# Side-chain changes in a minibinder against ADP-ribosylation factor

The target is ADP-ribosylation factor from rosids: MLHQCSLMMPTIPVAGAVSRIAKRFFPKNGVRILMVGLDASGKTTILYKLKLGDIVNTIPTIGFNVETIEYKNITFTIWDVGGQDKIRPLWRHYFQNTQGIIFVVDSIDRERISEARNELHRILSESELSNATLLVFANKQDLPHAMSSSEVADKLALHLLGNRFWYIQSTSATTGQGLYEGLDWLSDNIVNNKA

The starting binder is: MEEFRRQVDELVAKYKQIKDPREQAFAIFLGLMALVEEPEQEDVVADKLNEYFRSISREKQLDIKSKILPDLDALDFSPSLKERVRAILEQVQ

A model of the two together, with the target as the first chain:
């Protein structure tokens, strides 16, 4: 009996966390989440681990690198914040109605952490994102010599964000470690801006 | 230049797969403008943008105008291309 009890409580895979976010806002208007970070920070690997990689409506672009993914009532918009500055003033149209921001940081890339900080604060200054809850993934923690999440928070100057709700989560996108915990926090803390 | 025209046609074909018509129009405008790297490419892009703009409904024309025109001067493109894009967008009131 005991061994049969499947008991194995159902493992909540990382994709299950995304489903819980979707259920929280169902049947109301959906939720929009912005996933951003410098190139090579691990955003694509995270999408794959969330089981969203196969449903990405990939639009190969020359000089334009924004992807939009719909999963249930969640719209994810993903792009590299350090690219394509020619059209940067128009990025705000992707920010509208965003309730959550996932900022992905390469925890081993000390040379670019200041660039990541500058781009993060530039995006957060957008009025369309003023009420969005911020989740930072300090990614690549499985690699040697990665900055701790505390060190990443300091280098991103997260303490200067004032009234914004934020959280930093150590992650390894290649193993999936930390992704559920971060998304679970985001699920509990997203402000529902729709009446 | 024939290669560039093929790139333009390929990008439009890819972006027309976007299901939301307003998102499609916005992506086509941004994507085509971003292809321009040399001055001789500007007229090719502007002609394709105009062709596309005239092929969509007035509601979509007004939507894309409202999204691009206010920030057009701030974009990092030549004055020549911006003037062509402005003229396209101002065809609708």
């Amino acid at each position: 009996m005991l061994h049969q009890c499947s008991l194995m409580m159902p493992t909540i895979p990382v994709a299950g966390a995304v489903s819980r976010i979707a259920k929280r806002f169902f049947p109301k208007n959906g939720v929009r989440i912005l996933m951003v970070g410098l190139d090579a920070s691990g955003k694509t690997t995270i999408l794959y681990k969330l089981k969203l990689g196969d449903i990405v409506n990939t639009i190969p672009t020359i000089g334009f690198n924004v992807e939009t993914i719909e999963y249930k009532n969640i719209t994810f918009t993903i792009w590299d914040v350090g690219g394509q500055d020619k059209i940067r003033p128009l990025w705000r149209h992707y920010f509208q109605n965003t309730q959550g921001i996932i900022f992905v940081v390469d925890s081993i890339d000390r040379e670019r952490i200041s660039e990541a900080r500058n781009e993060l604060h530039r995006i957060l200054s957008e009025s369309e994102l003023s009420n969005a809850t911020l989740l930072v993934f300090a990614n690549k923690q499985d690699l040697p010599h990665a900055m701790s999440s505390s060190e990443v928070a300091d280098k991103l100057a997260l303490h200067l964000l004032g009234n914004r709700f934020w959280y930093i989560q150590s992650t390894s996108a290649t193993t999936g470690q930390g992704l559920y915990e971060g998304l679970d926090w985001l699920s509990d803390n997203i402000v529902n801006n729709k009446a | 230049m024939e290669e560039f025209r093929r790139q333009v046609d390929e990008l439009v074909a890819k972006y027309k797969q976007i299901k939301d018509p307003r998102e499609q129009a916005f992506a086509i405008f941004l994507g085509l403008m971003a292809l321009v790297e040399e001055p001789e490419q500007e007229d090719v892009v502007a002609d394709k943008l105009n062709e596309y703009f005239r092929s969509i409904s007035r509601e979509k024309q007004l939507d894309i105008k409202s999204k691009i025109l206010p920030d057009l001067d701030a974009l990092d493109f030549s004055p020549s291309l911006k003037e062509r894009v402005r003229a396209i967008l101002e065809q609708v009131q």

All structures and outcomes here are computed predictions, and none has been measured in an experiment.

## Phe26 to Gln

What does changing the binder's Phe26 to Gln do to affinity? It reduces predicted affinity. Phe26, in helix 2, rests against target His93 and Tyr94, whereas the variant cannot be placed reliably. A polar amide probably suits these rings poorly.

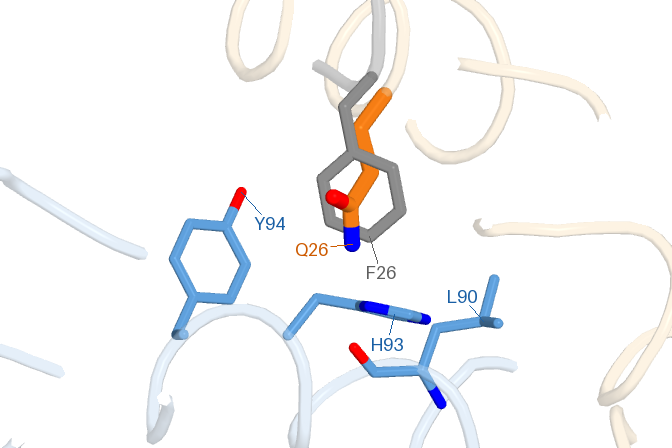
Phe26 (gray) to Gln (orange), overlaid on the parent's pose, with target Leu90, His93 and Tyr94 (blue). Throughout, dashed lines are the polar contacts of just the one model drawn; the description keeps to bonds found in a majority of the models.

## Ala34 to Met and Leu75 to Arg

Will Ala34 to Met with Leu75 to Arg let the binder engage more strongly? No, less strongly, by prediction. Ala34 in helix 2 grazes target Gln84, and loop residue Leu75 nestles against target Ile87, Pro89 and Leu90. The variant's pose is uncertain. A charge on that nonpolar patch may be costly, though either change could be responsible.

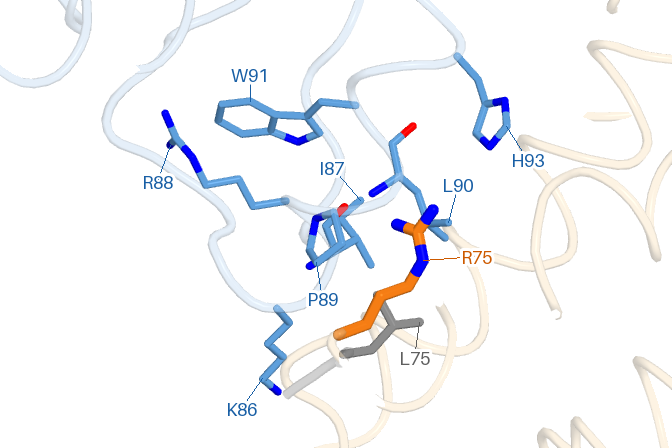
Leu75 to Arg, overlaid on the parent's pose, with target Ile87, Pro89 and Leu90.

## Glu10 to Arg and Leu30 to Met

Do Glu10 to Arg and Leu30 to Met compromise binding? They don't; they strengthen predicted binding, and this variant becomes the parent. In helix 2, Met30 keeps leucine's contacts with target Phe64, Ile87 and Leu90 and adds Tyr94. In helix 1, Arg10 brushes target Ile62, where glutamate had no lasting contact. Methionine's flexible reach may help, but neither change is tested alone.

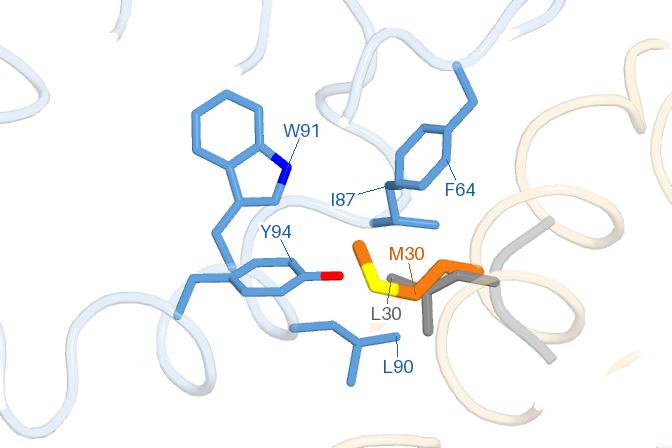
Leu30 to Met, with target Phe64, Ile87, Leu90, Trp91 and Tyr94.

## Arg10 to Leu and Lys14 to Val

What do Arg10 to Leu and Lys14 to Val do to affinity? They lower it in the model. In the parent, these helix 1 residues only skim target Ile62 and Pro60, respectively. The variant has no dependable pose, and such faint contacts don't explain the loss.

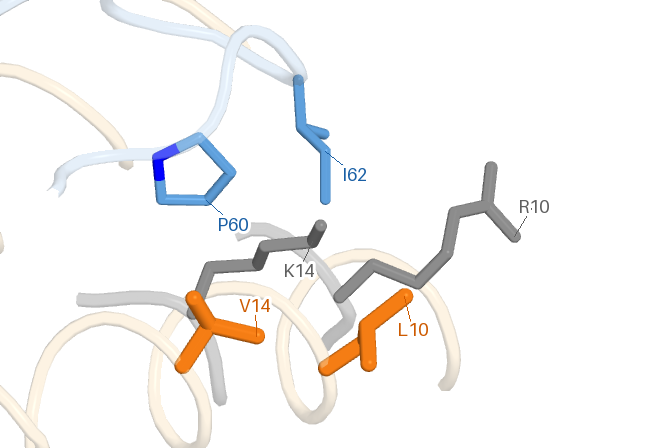
Arg10 to Leu and Lys14 to Val, with target Pro60 and Ile62.

## Tyr15 to Trp

Will Tyr15 to Trp give a firmer hold on the target? No, a weaker one is predicted. Tyr15 in helix 1 lightly touches target Phe64, and the variant's placement is unresolved. The larger ring or missing hydroxyl could matter, but the contacts don't say.

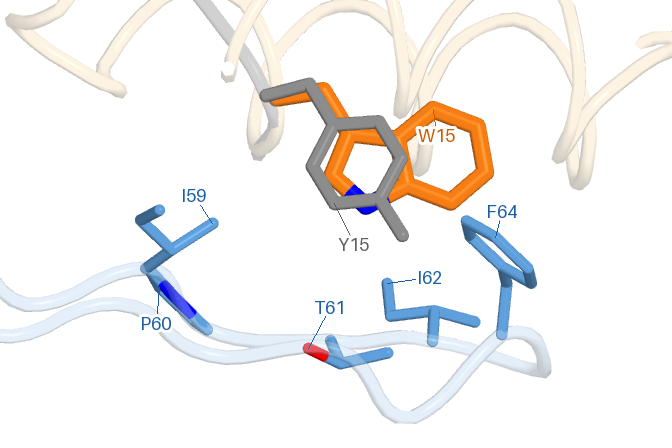
Tyr15 to Trp, overlaid on the parent's pose, with target Ile59, Ile62 and Phe64.

## Met30 to Tyr

Does Met30 to Tyr compromise binding? Yes, predicted binding suffers badly. Met30 sits among target Phe64, Ile87, Leu90 and Tyr94, and no convincing pose emerges with tyrosine. This hydrophobic site accepts leucine and methionine, so a rigid ring with a polar tip is probably a poor fit.

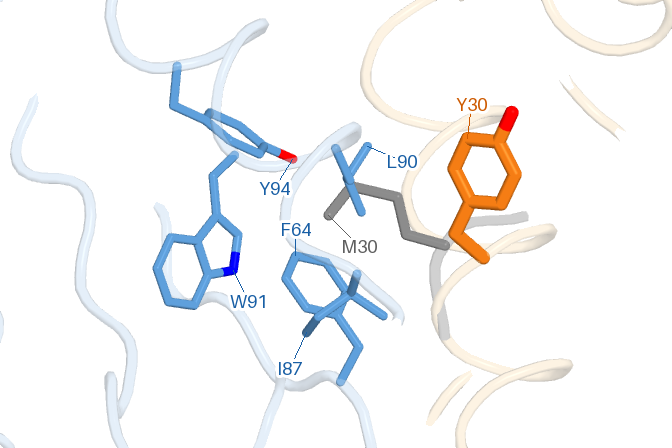
Met30 to Tyr, with target Phe64, Ile87, Leu90 and Tyr94.

## Phe77 to Leu

What does Phe77 to Leu do to affinity? It raises predicted affinity greatly and is carried forward. Phenylalanine in this loop contacts target Lys86 and Ile87, while leucine keeps only Lys86. That lysine, however, gains a hydrogen bond from the binder's Ala34 backbone and a salt bridge with binder Glu37. The smaller side chain may let these partners settle around it.

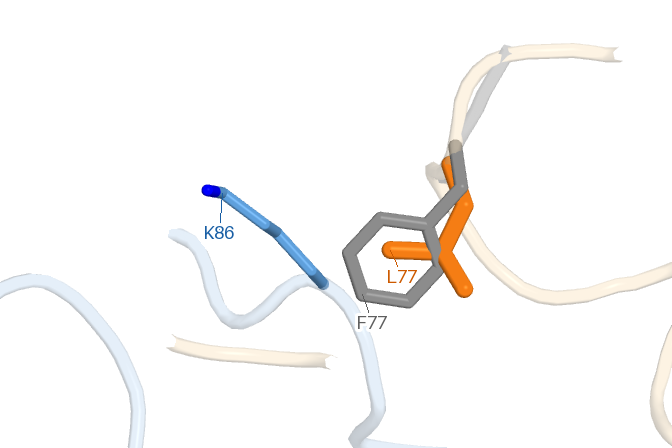
Phe77 to Leu, with the earlier binder overlaid on the new pose beside target Lys86.

## Glu23 to Trp

Will Glu23 to Trp let the binder engage more strongly? No, far less strongly in the model. Glu23 in helix 2 forms a salt bridge with target Arg32, and the variant cannot be positioned with confidence. Losing the charge pair is a likely cause.

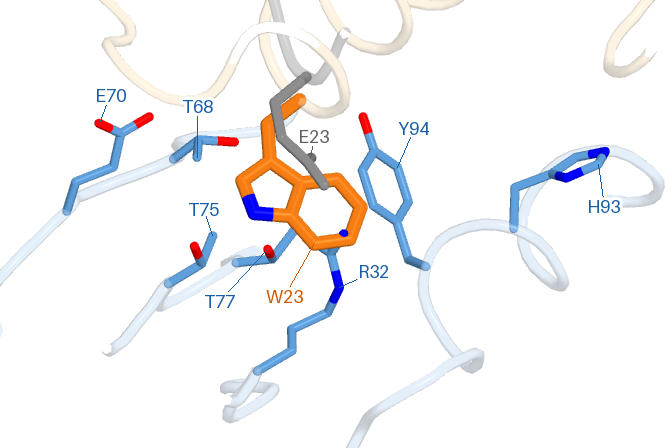
Glu23 to Trp, overlaid on the parent's pose, with target Arg32, Glu70 and Tyr94.

## Gln7 to Lys and Ala74 to Met

Do Gln7 to Lys and Ala74 to Met compromise binding? No, predicted binding is about the same, and the parent stays. Position 7 in helix 1 trades a glancing contact with target Pro60 for one with Ile62. Met74 in helix 4 meets target Pro89 more fully than alanine does, but the bonds from binder Ala34 and Glu37 to target Lys86 disappear, perhaps cancelling any benefit.

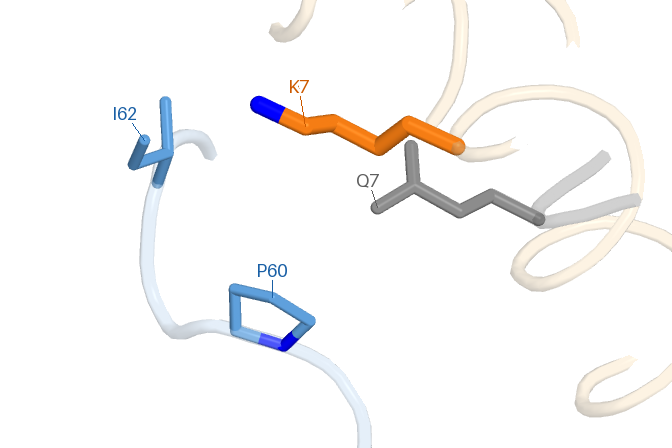
Gln7 to Lys, with target Pro60 and Ile62.

## Arg10 to Ile and Ala27 to Trp

How do Arg10 to Ile and Ala27 to Trp affect affinity? They cut predicted affinity sharply. Position 10 loses its faint contact with target Ile59. Ala27 in helix 2 just reaches target Val66 and Tyr94, whereas tryptophan leans on Ile59 and Leu90 and hydrogen-bonds to Tyr94, with the binder in a different pose. Its bulk may force that move, though its effect isn't isolated.

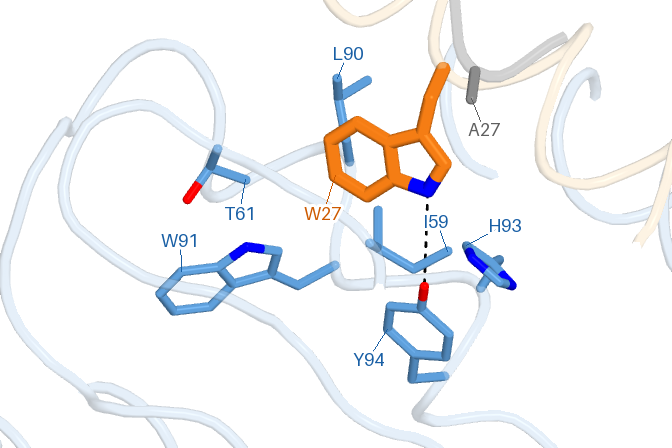
Ala27 to Trp, with the parent overlaid on the new pose beside target Ile59, Leu90 and Tyr94.

## Glu23 to Leu and Leu77 to Lys

Will Glu23 to Leu with Leu77 to Lys tighten binding? No, it is expected to be much weaker. Leu23 exchanges the salt bridge to target Arg32 for contacts with Trp79 and Tyr94, and Lys77 merely grazes target Lys86 and Ile87. The binder shifts, gaining nonpolar contacts but losing hydrogen bonds to target Val66, Glu70 and Lys86. The extra packing apparently cannot replace those polar links.

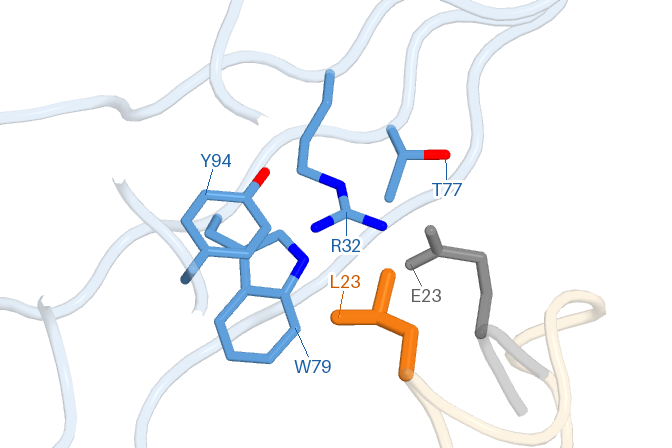
Glu23 to Leu, with target Arg32, Trp79 and Tyr94.

## Phe26 to Leu

Does Phe26 to Leu compromise binding? It doesn't; modelled binding strengthens, making this the new parent. Leucine keeps target His93 and Tyr94 but gives up Leu90. Meanwhile, binder Met30 reaches target Trp91, and binder Ile68 meets target Leu90. Taken with the glutamine trial, this suggests that position 26 needs a nonpolar group, and that a compact one leaves its neighbors room.

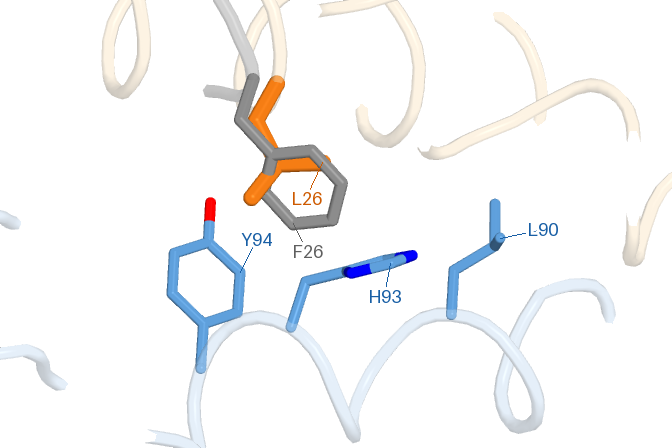
Phe26 to Leu, with target Leu90, His93 and Tyr94.

## Leu75 to Phe

What does Leu75 to Phe do to affinity? It reduces computed affinity steeply. Both side chains lie against target Ile87, Pro89 and Leu90, but with phenylalanine, binder Leu26 loses target His93 and binder Met30 loses target Trp91. The ring may prop helix 2 away from the surface.

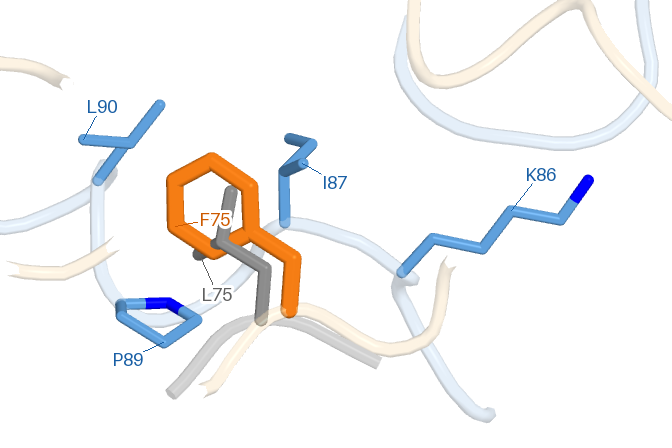
Leu75 to Phe, with target Lys86, Ile87, Pro89 and Leu90.

## Lys14 to Ile

Will Lys14 to Ile let the binder engage more strongly? No, much less strongly, by prediction. In this parent, Lys14 hydrogen-bonds to target Asn65 and forms a salt bridge with Glu67. Isoleucine can do neither and rests on target Ile59 and Pro60. Binder Tyr15 also leaves target Asn65 and Val66 for Ile59 and Ile62, suggesting that lysine helps align helix 1.

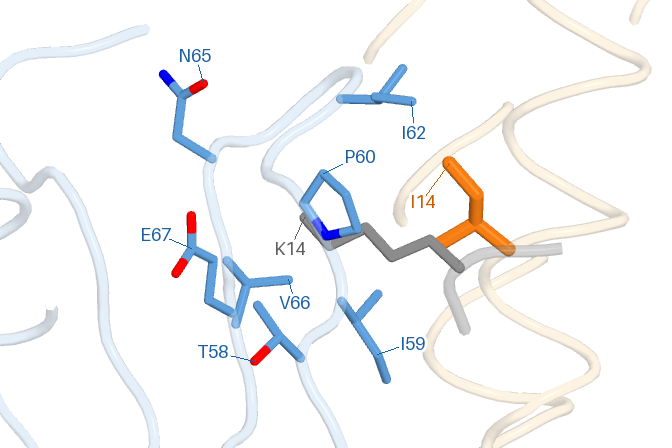
Lys14 to Ile, with target Ile59, Pro60, Asn65 and Glu67.

## Asp71 to Phe and Ala74 to Trp

Is binding compromised by Asp71 to Phe with Ala74 to Trp? No, it is predicted to stay about level, and neither is kept. In helix 4, Phe71 replaces the salt bridge to target Arg92 with packing against Leu90 and Arg92, possibly an even trade. Trp74, like alanine, scarcely reaches target Pro89.

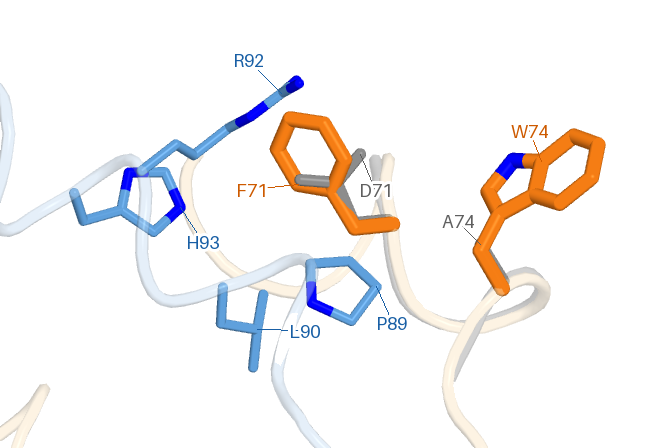
Asp71 to Phe and Ala74 to Trp, with target Pro89, Leu90 and Arg92.

## Lys19 to Asn

What does Lys19 to Asn do to affinity? It leaves predicted affinity essentially alone, so the parent stands. Lysine in this loop brushes target Glu70, while asparagine hydrogen-bonds to it through both backbone and side chain. These bonds may do little more than replace bonds to water.

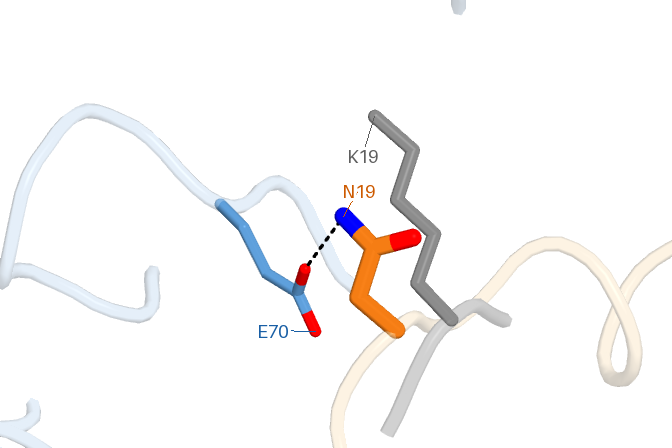
Lys19 to Asn, with target Glu70.

## Asp71 to Glu

Will Asp71 to Glu make the binder hold more strongly? No, about as strongly in the model, and aspartate stays. Glutamate preserves the salt bridge to target Arg92 and adds contact with Leu90, to no evident advantage.

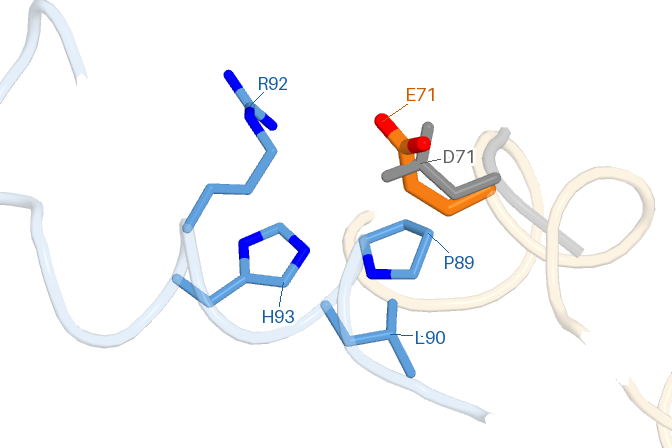
Asp71 to Glu, with target Leu90 and Arg92.

## Glu10 to Arg, Phe26 to Leu, Leu30 to Met and Phe77 to Leu

Which design ranks highest? The one carrying these four changes, which is predicted to bind far better than the start and has a confidently modelled interface.

Its sequence is: MEEFRRQVDRLVAKYKQIKDPREQALAIFMGLMALVEEPEQEDVVADKLNEYFRSISREKQLDIKSKILPDLDALDLSPSLKERVRAILEQVQ

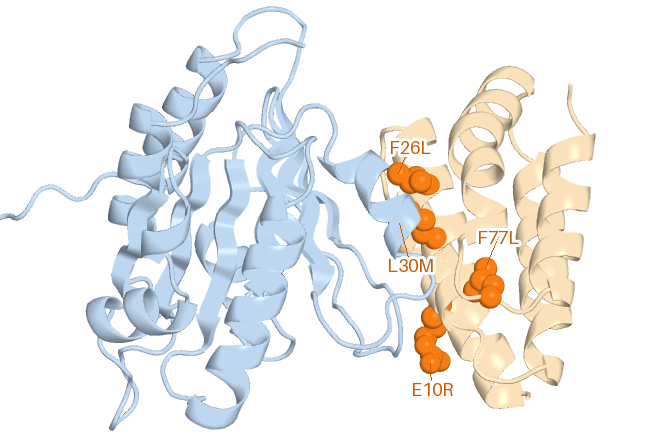
The final complex, with the target pale blue, the binder pale orange and side chains that differ from the start as orange spheres.

What does this target want from a binder? The predictions favor medium-sized aliphatic side chains at the hydrophobic center: Met30 against target Phe64, Leu90, Trp91 and Tyr94, Leu26 against target His93 and Tyr94, and Leu75 against target Ile87, Pro89 and Leu90. Leucine also suits binder position 77, beside target Lys86.

Around that center, they favor matched polar partners. Binder Lys14, Glu23 and Glu37 pair with target Glu67, Arg32 and Lys86, respectively, and binder Tyr15 hydrogen-bonds to target Asn65 and the Val66 backbone. Binder positions 7, 19, 71 and 74 tolerate the changes tried.

The predictions disfavor aromatic rings at binder positions 26, 30, 75 and 77, glutamine at 26, tryptophan at 15, and hydrophobic replacements for the charges at 14 and 23. Tryptophan at 27 and positive charges at 75 or 77 also look unfavorable, though each is seen only alongside another change.